Mutating a nanobody against a Nitrospinota phosphoesterase

The target is a phosphoesterase from a Nitrospinota bacterium: MKLGLISDSHDRIPLVEKAVEIFNGANLDAVLHCGDFVSPFSMLPFQRLQTPFYAVFGNNDGEKAGLSKLFKENGWVLNDRPWTLELDGKRIAMLHEPTRMDEIIMKGGLDLIVFGHTHDKYFQRSGETLVVNPGEACGWVKGAASISIVDLEKSENTFINL

The starting nanobody, numbered sequentially rather than by an antibody scheme, is: QVQLQESGGGLVQAGGSLRLSCAASGSSFRLLSVDWDRQAPGKQRELVATISDYLPIIYADSVKGRFTISRDNAKNTVYLQMNSLKPEDTAVYYCNAAAALTEYYQKVYWGQGTQVTVSS

A model of the two together, with the target as the first chain:
Amino acid sequence: MKLGLISDSHDRIPLVEKAVEIFNGANLDAVLHCGDFVSPFSMLPFQRLQTPFYAVFGNNDGEKAGLSKLFKENGWVLNDRPWTLELDGKRIAMLHEPTRMDEIIMKGGLDLIVFGHTHDKYFQRSGETLVVNPGEACGWVKGAASISIVDLEKSENTFINL
Amino acid sequence: QVQLQESGGGLVQAGGSLRLSCAASGSSFRLLSVDWDRQAPGKQRELVATISDYLPIIYADSVKGRFTISRDNAKNTVYLQMNSLKPEDTAVYYCNAAAALTEYYQKVYWGQGTQVTVSS
């Protein structure tokens, strides 16, 4: 299973557009967004995404009704964090804030934890679980915009600059 | 590529101690995290301990206070000090590591395992 990972896009529409193009070229099973979209308008580029799209709210996502409506209209899935989902037998936890990570990891039964909030790229394995932060897609806080592609079968992660 | 070599396993009496080593070798890599897992006969593989750059060290409840994970970055080596060993600690112990091969590419590597046998 190959997943596209994106977080903390903060209304940076041109970089979201670039991310969607890269994801559509990467033969992915799904794309996951770990929150801090900010406005519903910034999500319009995902209408061209060729995969299923799953997301959680971040701490800066105040337009909850507008975001929820847009996701529903496009057949995308949006939940509050933390959210555990199953895709083709893989168990994935989607966070925004990296709180209680040690408890989540030790509970076990997860193939992947994806989070955002810190704007830092991050990759670790802990037990059976890969832990990834794709970095910030906006590029404003840390000065470098990124997304990632994780391969759960190969236990590989690739960061891609936007 | 990265290779992991475990060492330090063996036979020990209950109450004894062992120190496992996981030495990483290869060209142009940086260790991000290292786990020790174990698998006893007829049981699922379980996390024993993990060490990384940014998260707190994690121990399984069954080994807290008896086992200590540590690292020597200069040698690219991670240790598992196992004290007050019990027969239920008998297992094959594996190290696995997340490593950055470049600034942009990371991969997980697995060791071959080392047997630990604790006699009553």

Every structure and change in binding described here is a computer prediction, not an experimental observation.

What happens when the starting nanobody receives Ser33→Ile and Ser52→Asn together? The pair is predicted to be severely damaging, and the starting design remains the incumbent, the best so far. Ser33, in the binding loop CDR1, rests against target Gln124 and hydrogen-bonds to the backbone of target Arg125, while Ser52 in CDR2 hydrogen-bonds to Gln124. The mutant cannot be placed reliably on the target. Larger side chains may crowd this strand, but neither mutation can be blamed individually.

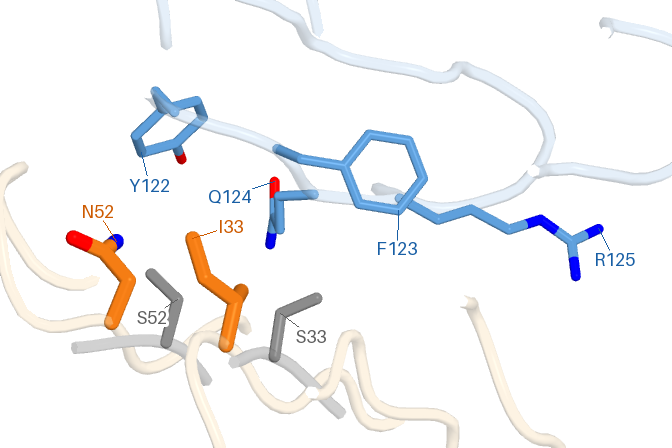
Ser33→Ile and Ser52→Asn by target Tyr122, Phe123, Gln124 and Arg125, with old side chains gray, new ones orange and target residues blue. Only one of the repeated predictions is pictured each time, with dashes for its possible hydrogen bonds; a bond that most other predictions lack is treated as absent in the text.

How do Leu32→Asn and Gln106→Asn fare as a pair? Predicted binding suffers heavy damage, so both are set aside. Leu32 in CDR1 and Gln106 in CDR3 each lean on target Phe123, and Gln106 also touches target Phe159 and hydrogen-bonds to target Asn157. No trustworthy binding arrangement emerges afterward. Polar asparagine may be a poor substitute for leucine against an aromatic ring, though this round cannot separate the mutations.

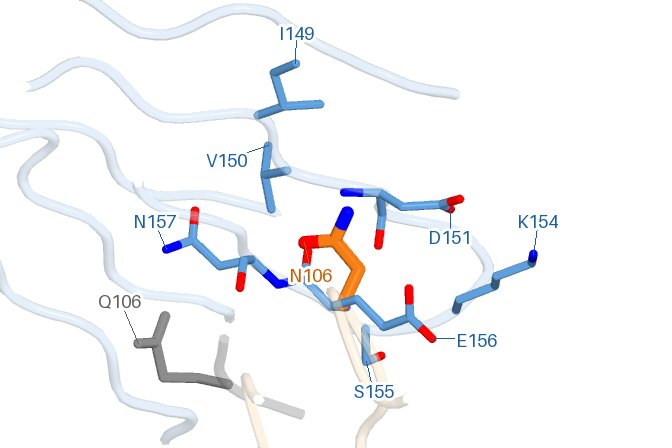
Gln106→Asn, overlaid on the incumbent's pose, near target Asp151, Lys154, Ser155, Glu156 and Asn157.

What does Asn96→Pro do at the base of CDR3? It is predicted to be advantageous, and the mutant becomes the incumbent. Asn96 hydrogen-bonds to target Arg125, whereas proline lies against that residue. Elsewhere, nanobody Arg45 gains a salt bridge to target Glu128, and nanobody Ile58 loses touch with target Ile105. Arginine has a long hydrocarbon stem as well as a charged tip, so nonpolar contact may serve it well.

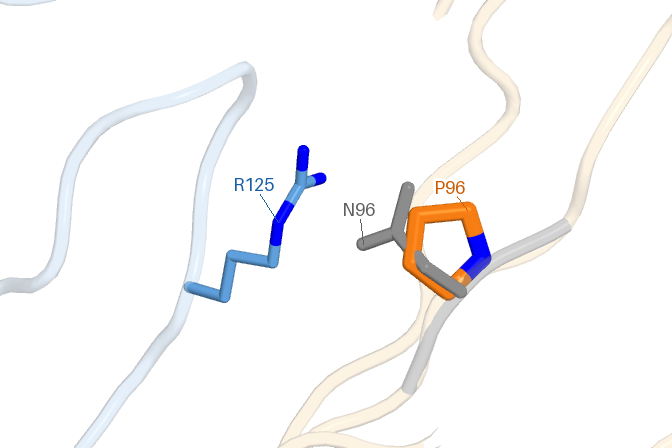
Asn96→Pro beside target Arg125.

And Gln106→Asn alone, now with Pro96 in place? The prediction is an advantage, and the mutation is carried forward. The shorter amide gives up target Phe159 but keeps the contact with Phe123 and the hydrogen bonds to Asn157, including the one between backbones. The model also shows nanobody Thr50 against target Ser126, Leu55 against target Met101 and Lys107 in a salt bridge with target Glu156, while the Arg45 bridge disappears. The nanobody may be settling slightly differently. Leu32→Asn now looks the likelier culprit in the second round, although the background has changed.

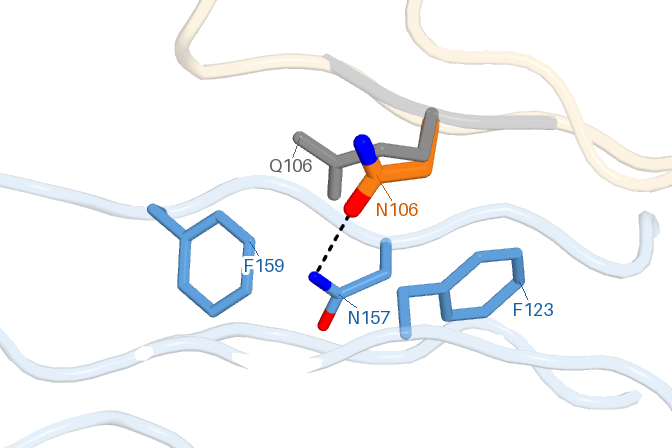
Gln106→Asn with target Phe123, Asn157 and Phe159.

What about Leu32→Phe in CDR1? This is predicted to be very damaging, and the incumbent keeps its leucine. Phenylalanine meets target Phe123 just as leucine does, and the only loss is the contact between nanobody Thr50 and target Ser126. That hardly explains so large a setback, though the rigid ring may fit the space less comfortably.

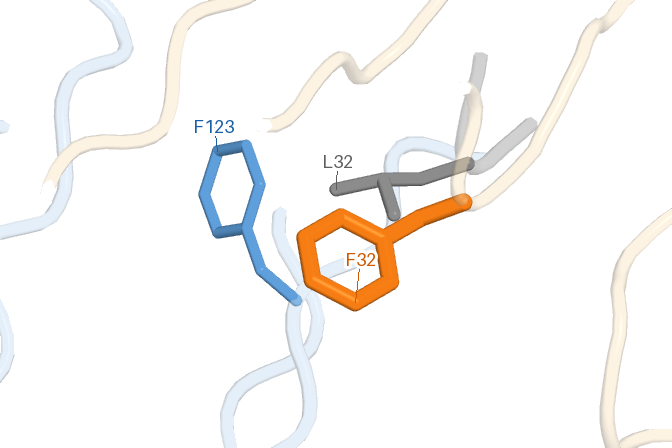
Leu32→Phe next to target Phe123.

What comes of combining Tyr54→Arg with Lys107→Glu? Severe damage is predicted, and neither is kept. Tyr54 in CDR2 lies on target Tyr122, and Lys107 in CDR3 forms its salt bridge with target Glu156. The model finds no convincing placement for the mutant. Glutamate at 107 would turn an attraction into a repulsion, a plausible cause, but the arginine may contribute too.

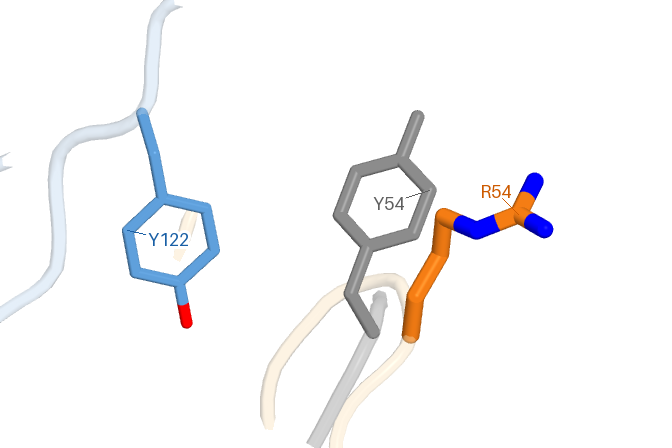
Tyr54→Arg, overlaid on the incumbent's pose, beside target Tyr122.

How does the nanobody respond to Ser33→Gly with Tyr105→Arg? The combination is predicted to be damaging, and the incumbent stands. Gly33 loses serine's hydrogen bond to target Arg125 and instead bonds to target Gln124 through its own backbone. In CDR3, Tyr105 rests on and hydrogen-bonds to target Glu156, but arginine, despite its complementary charge, only grazes target Asn157 and Thr158. Nanobody Leu32, Thr50 and Ser52 also lose their contacts with target Phe123, Ser126 and Gln124, respectively.

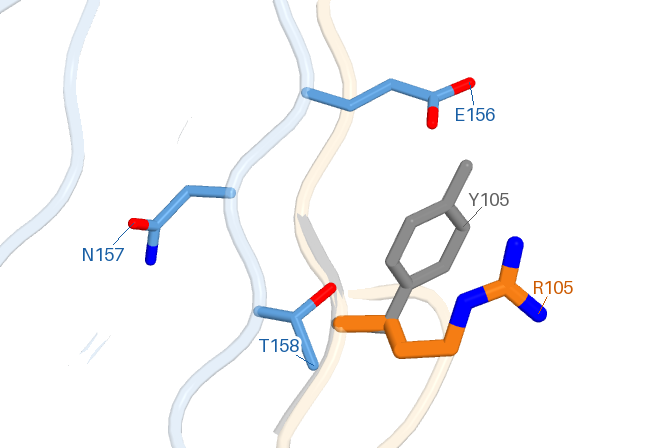
Tyr105→Arg with target Glu156, Asn157 and Thr158.

Does Leu55→Ile in CDR2 make a difference? It is predicted to be tolerated, with no real change, so leucine stays. Leucine touches target Met101, while isoleucine touches target Gln124 instead. The two are equally large and similarly hydrophobic, and one contact seems to be worth about as much as the other.

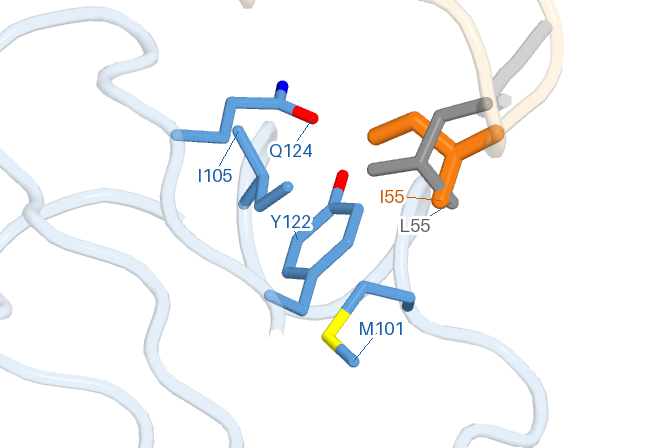
Leu55→Ile among target Met101, Ile105, Tyr122 and Gln124.

What does Ser33→Gly do by itself? The model has it tolerated, about level with the incumbent, which is retained. Again a backbone hydrogen bond to target Gln124 replaces serine's contacts, while nanobody Thr50 lets go of target Ser126 and nanobody Ser52 loses its bond to Gln124. The hydroxyl at 33 thus appears dispensable. The damage in the seventh round probably comes from Tyr105→Arg, alone or in concert with the glycine.

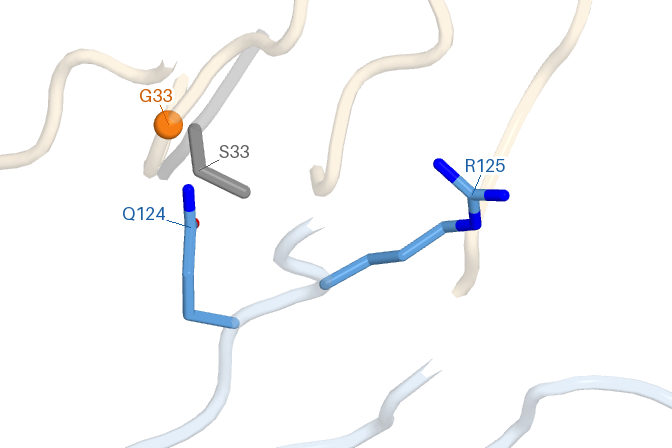
Ser33→Gly beside target Gln124 and Arg125.

Returning to the base of CDR3, what is the effect of Pro96→Leu? It is predicted to be strongly damaging, and proline remains. Where proline sits against target Arg125, leucine hardly reaches it, and nanobody Thr50 parts from target Ser126. Nanobody Arg45 also moves away from the like charge of Arg125, which ought to help but evidently does not compensate. Being hydrophobic is apparently not enough at position 96.

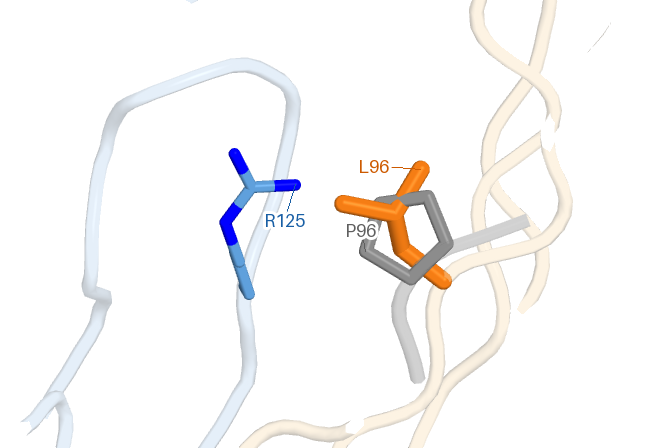
Pro96→Leu near target Arg125.

How does Pro96→Tyr compare with the incumbent? Tyrosine is predicted to be tolerated, though without a gain that would displace proline. It maintains the contact with target Arg125, while nanobody Trp110 loses its own contact there and nanobody Asp35 no longer rests on target Ser126. Aromatic rings often pair well with arginine. Since this larger residue is accepted, leucine's result probably reflects poor contact with Arg125 rather than bulk or the loss of proline's rigidity.

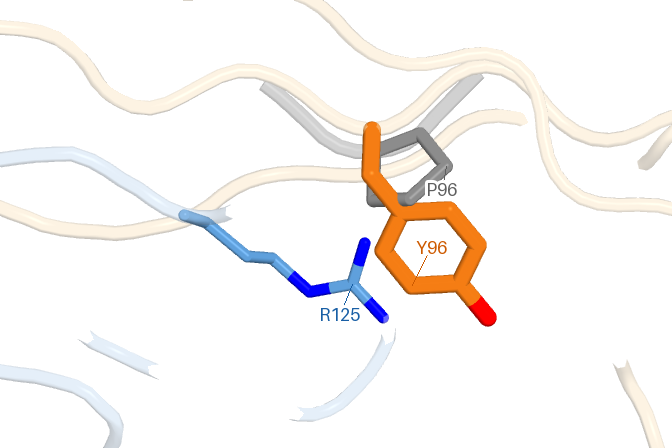
Pro96→Tyr near target Arg125.

What follows from Tyr54→Ile in CDR2? Predicted binding is essentially unchanged, so the mutation is tolerated but not adopted. Isoleucine lies against target Tyr122 as tyrosine does. This contact seems to need a nonpolar surface more than a ring or a hydroxyl.

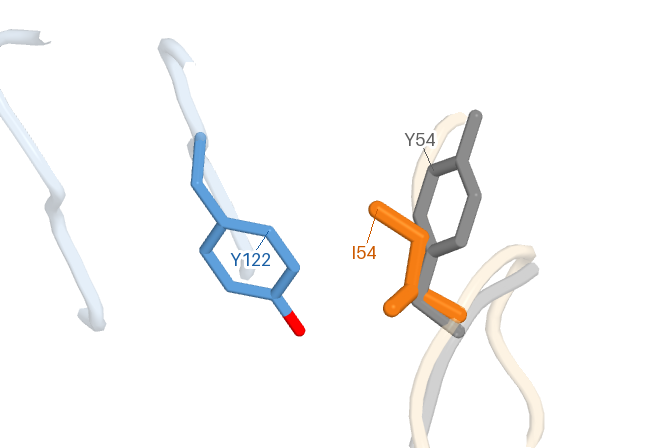
Tyr54→Ile against target Tyr122.

What happens next door with Leu55→Asp? The predicted damage is large, and the incumbent holds. Leucine's contact with target Met101 gives way to a model with no dependable binding position. A likely reason is that aspartate must shed water to enter these largely nonpolar surroundings and gets little in return.

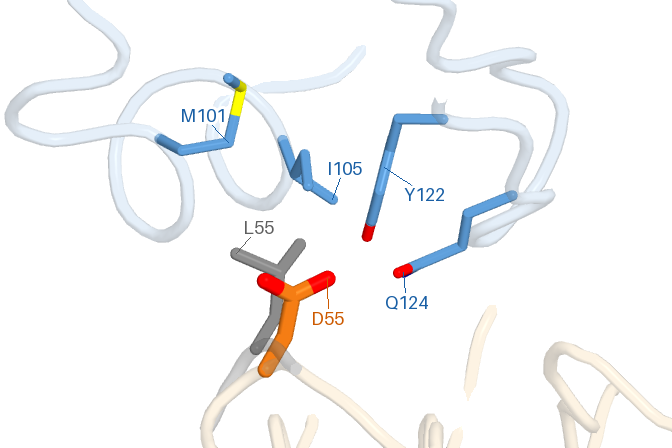
Leu55→Asp, overlaid on the incumbent's pose, among target Met101, Ile105, Tyr122 and Gln124.

What does Ser52→Arg bring to CDR2? This mutation is predicted to be advantageous and gives a new incumbent. Serine hydrogen-bonds to target Gln124, whereas arginine lies along Gln124 and reaches Asp102, on a target helix, to form a salt bridge. That pairing seems to outweigh the loss of nanobody Thr50's contacts with target Ser126 and nanobody Tyr54's with target Tyr122. It also argues against size at 52 as the whole explanation for the first round.

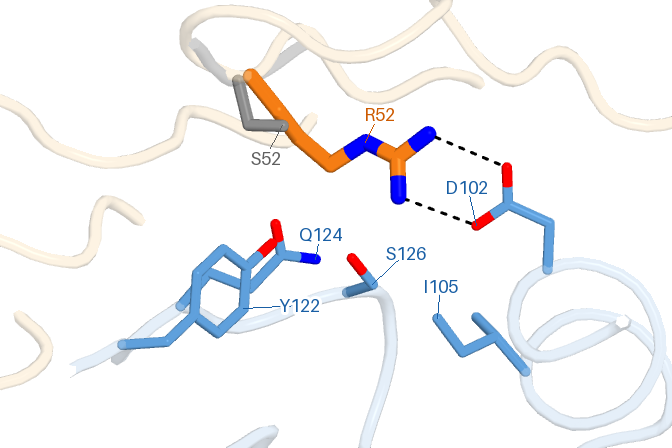
Ser52→Arg with target Asp102, Ile105, Tyr122, Gln124 and Ser126.

How do Leu55→Phe and Ile57→Pro perform together in CDR2? An advantage is predicted, and both join the incumbent. Leu55, by now resting on target Tyr122, becomes a ring that nestles among target Pro98, Met101, Phe115 and Tyr122. Position 57 has no lasting contact with the target before or after. Nanobody Tyr54 regains target Tyr122, and nanobody Ile58 regains target Ile105. Phenylalanine may fill a hydrophobic hollow and proline may steady the loop, but neither is tested alone, so the credit belongs to the pair.

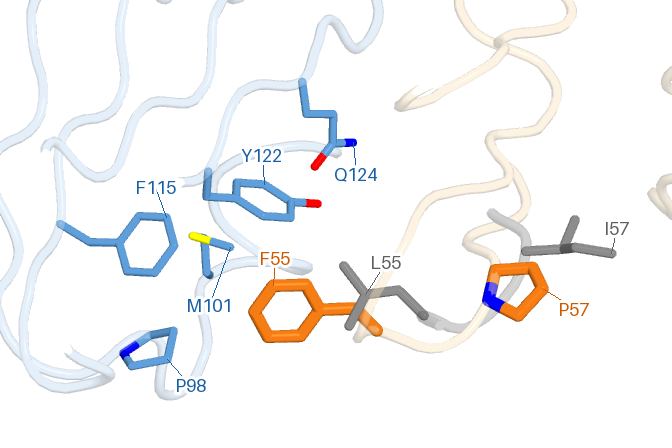
Leu55→Phe and Ile57→Pro with target Pro98, Met101, Phe115, Tyr122 and Gln124.

What does Tyr54→Leu do in this reshaped loop? It is tolerated, with predicted binding much as before, and tyrosine stays. Leucine keeps the contact with target Tyr122 and adds one with target Asp120, to no evident benefit. As with isoleucine, an aliphatic side chain seems to do the ring's job.

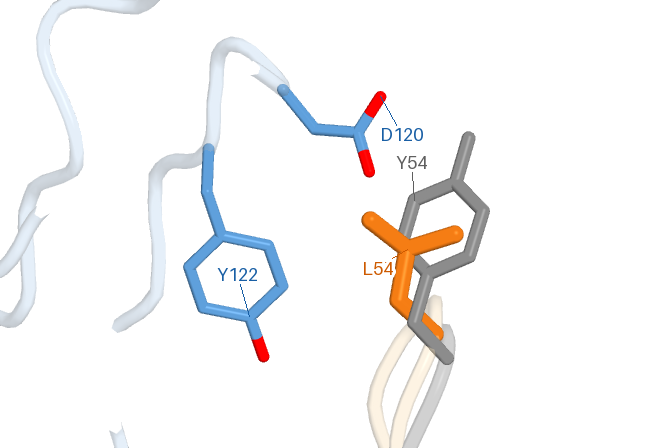
Tyr54→Leu beside target Asp120 and Tyr122.

The best design overall carries Ser52→Arg, Leu55→Phe, Ile57→Pro, Asn96→Pro and Gln106→Asn. It is predicted to bind far better than the starting nanobody, and its interface is modelled with confidence.

Its sequence is: QVQLQESGGGLVQAGGSLRLSCAASGSSFRLLSVDWDRQAPGKQRELVATIRDYFPPIYADSVKGRFTISRDNAKNTVYLQMNSLKPEDTAVYYCPAAAALTEYYNKVYWGQGTQVTVSS

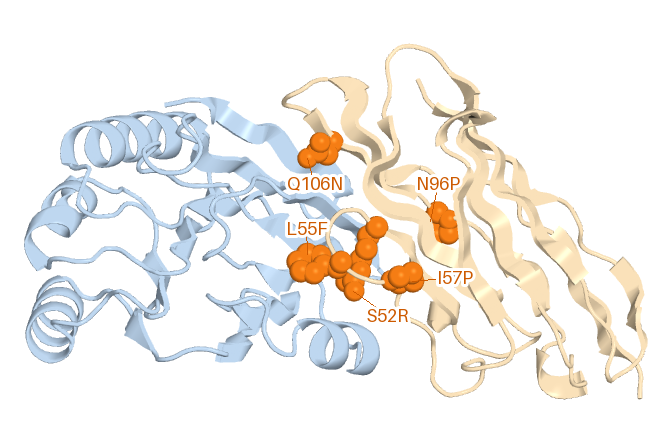
The whole final complex, with the target pale blue, the nanobody pale orange and side chains that differ from the start as orange spheres.

The predictions favor a binder that runs CDR3 along the target strand from Ser155 to Asn161, with nanobody residues 104, 106 and 108 pairing backbone to backbone. There they favor asparagine over glutamine at 106, and support keeping Tyr105 and Lys107 facing target Glu156. On the target strand that holds Phe123 and Arg125, they favor leucine at 32, a small residue at 33, and proline or tyrosine at 96. Nanobody Asp35 and Asp37, neither of them varied, form salt bridges with Arg125 in the final model.

In CDR2, the predictions favor arginine at 52 to reach target Asp102, and phenylalanine at 55, accompanied by proline at 57, for the hydrophobic patch around target Met101 and Phe115. Position 54 accepts tyrosine, isoleucine or leucine against target Tyr122.

The clearest things to avoid, by these predictions, are phenylalanine at 32, aspartate at 55 and leucine at 96. Asparagine at 32 or 52, isoleucine at 33, arginine at 54 or 105 and glutamate at 107 are also suspect, though each appears only as part of a pair.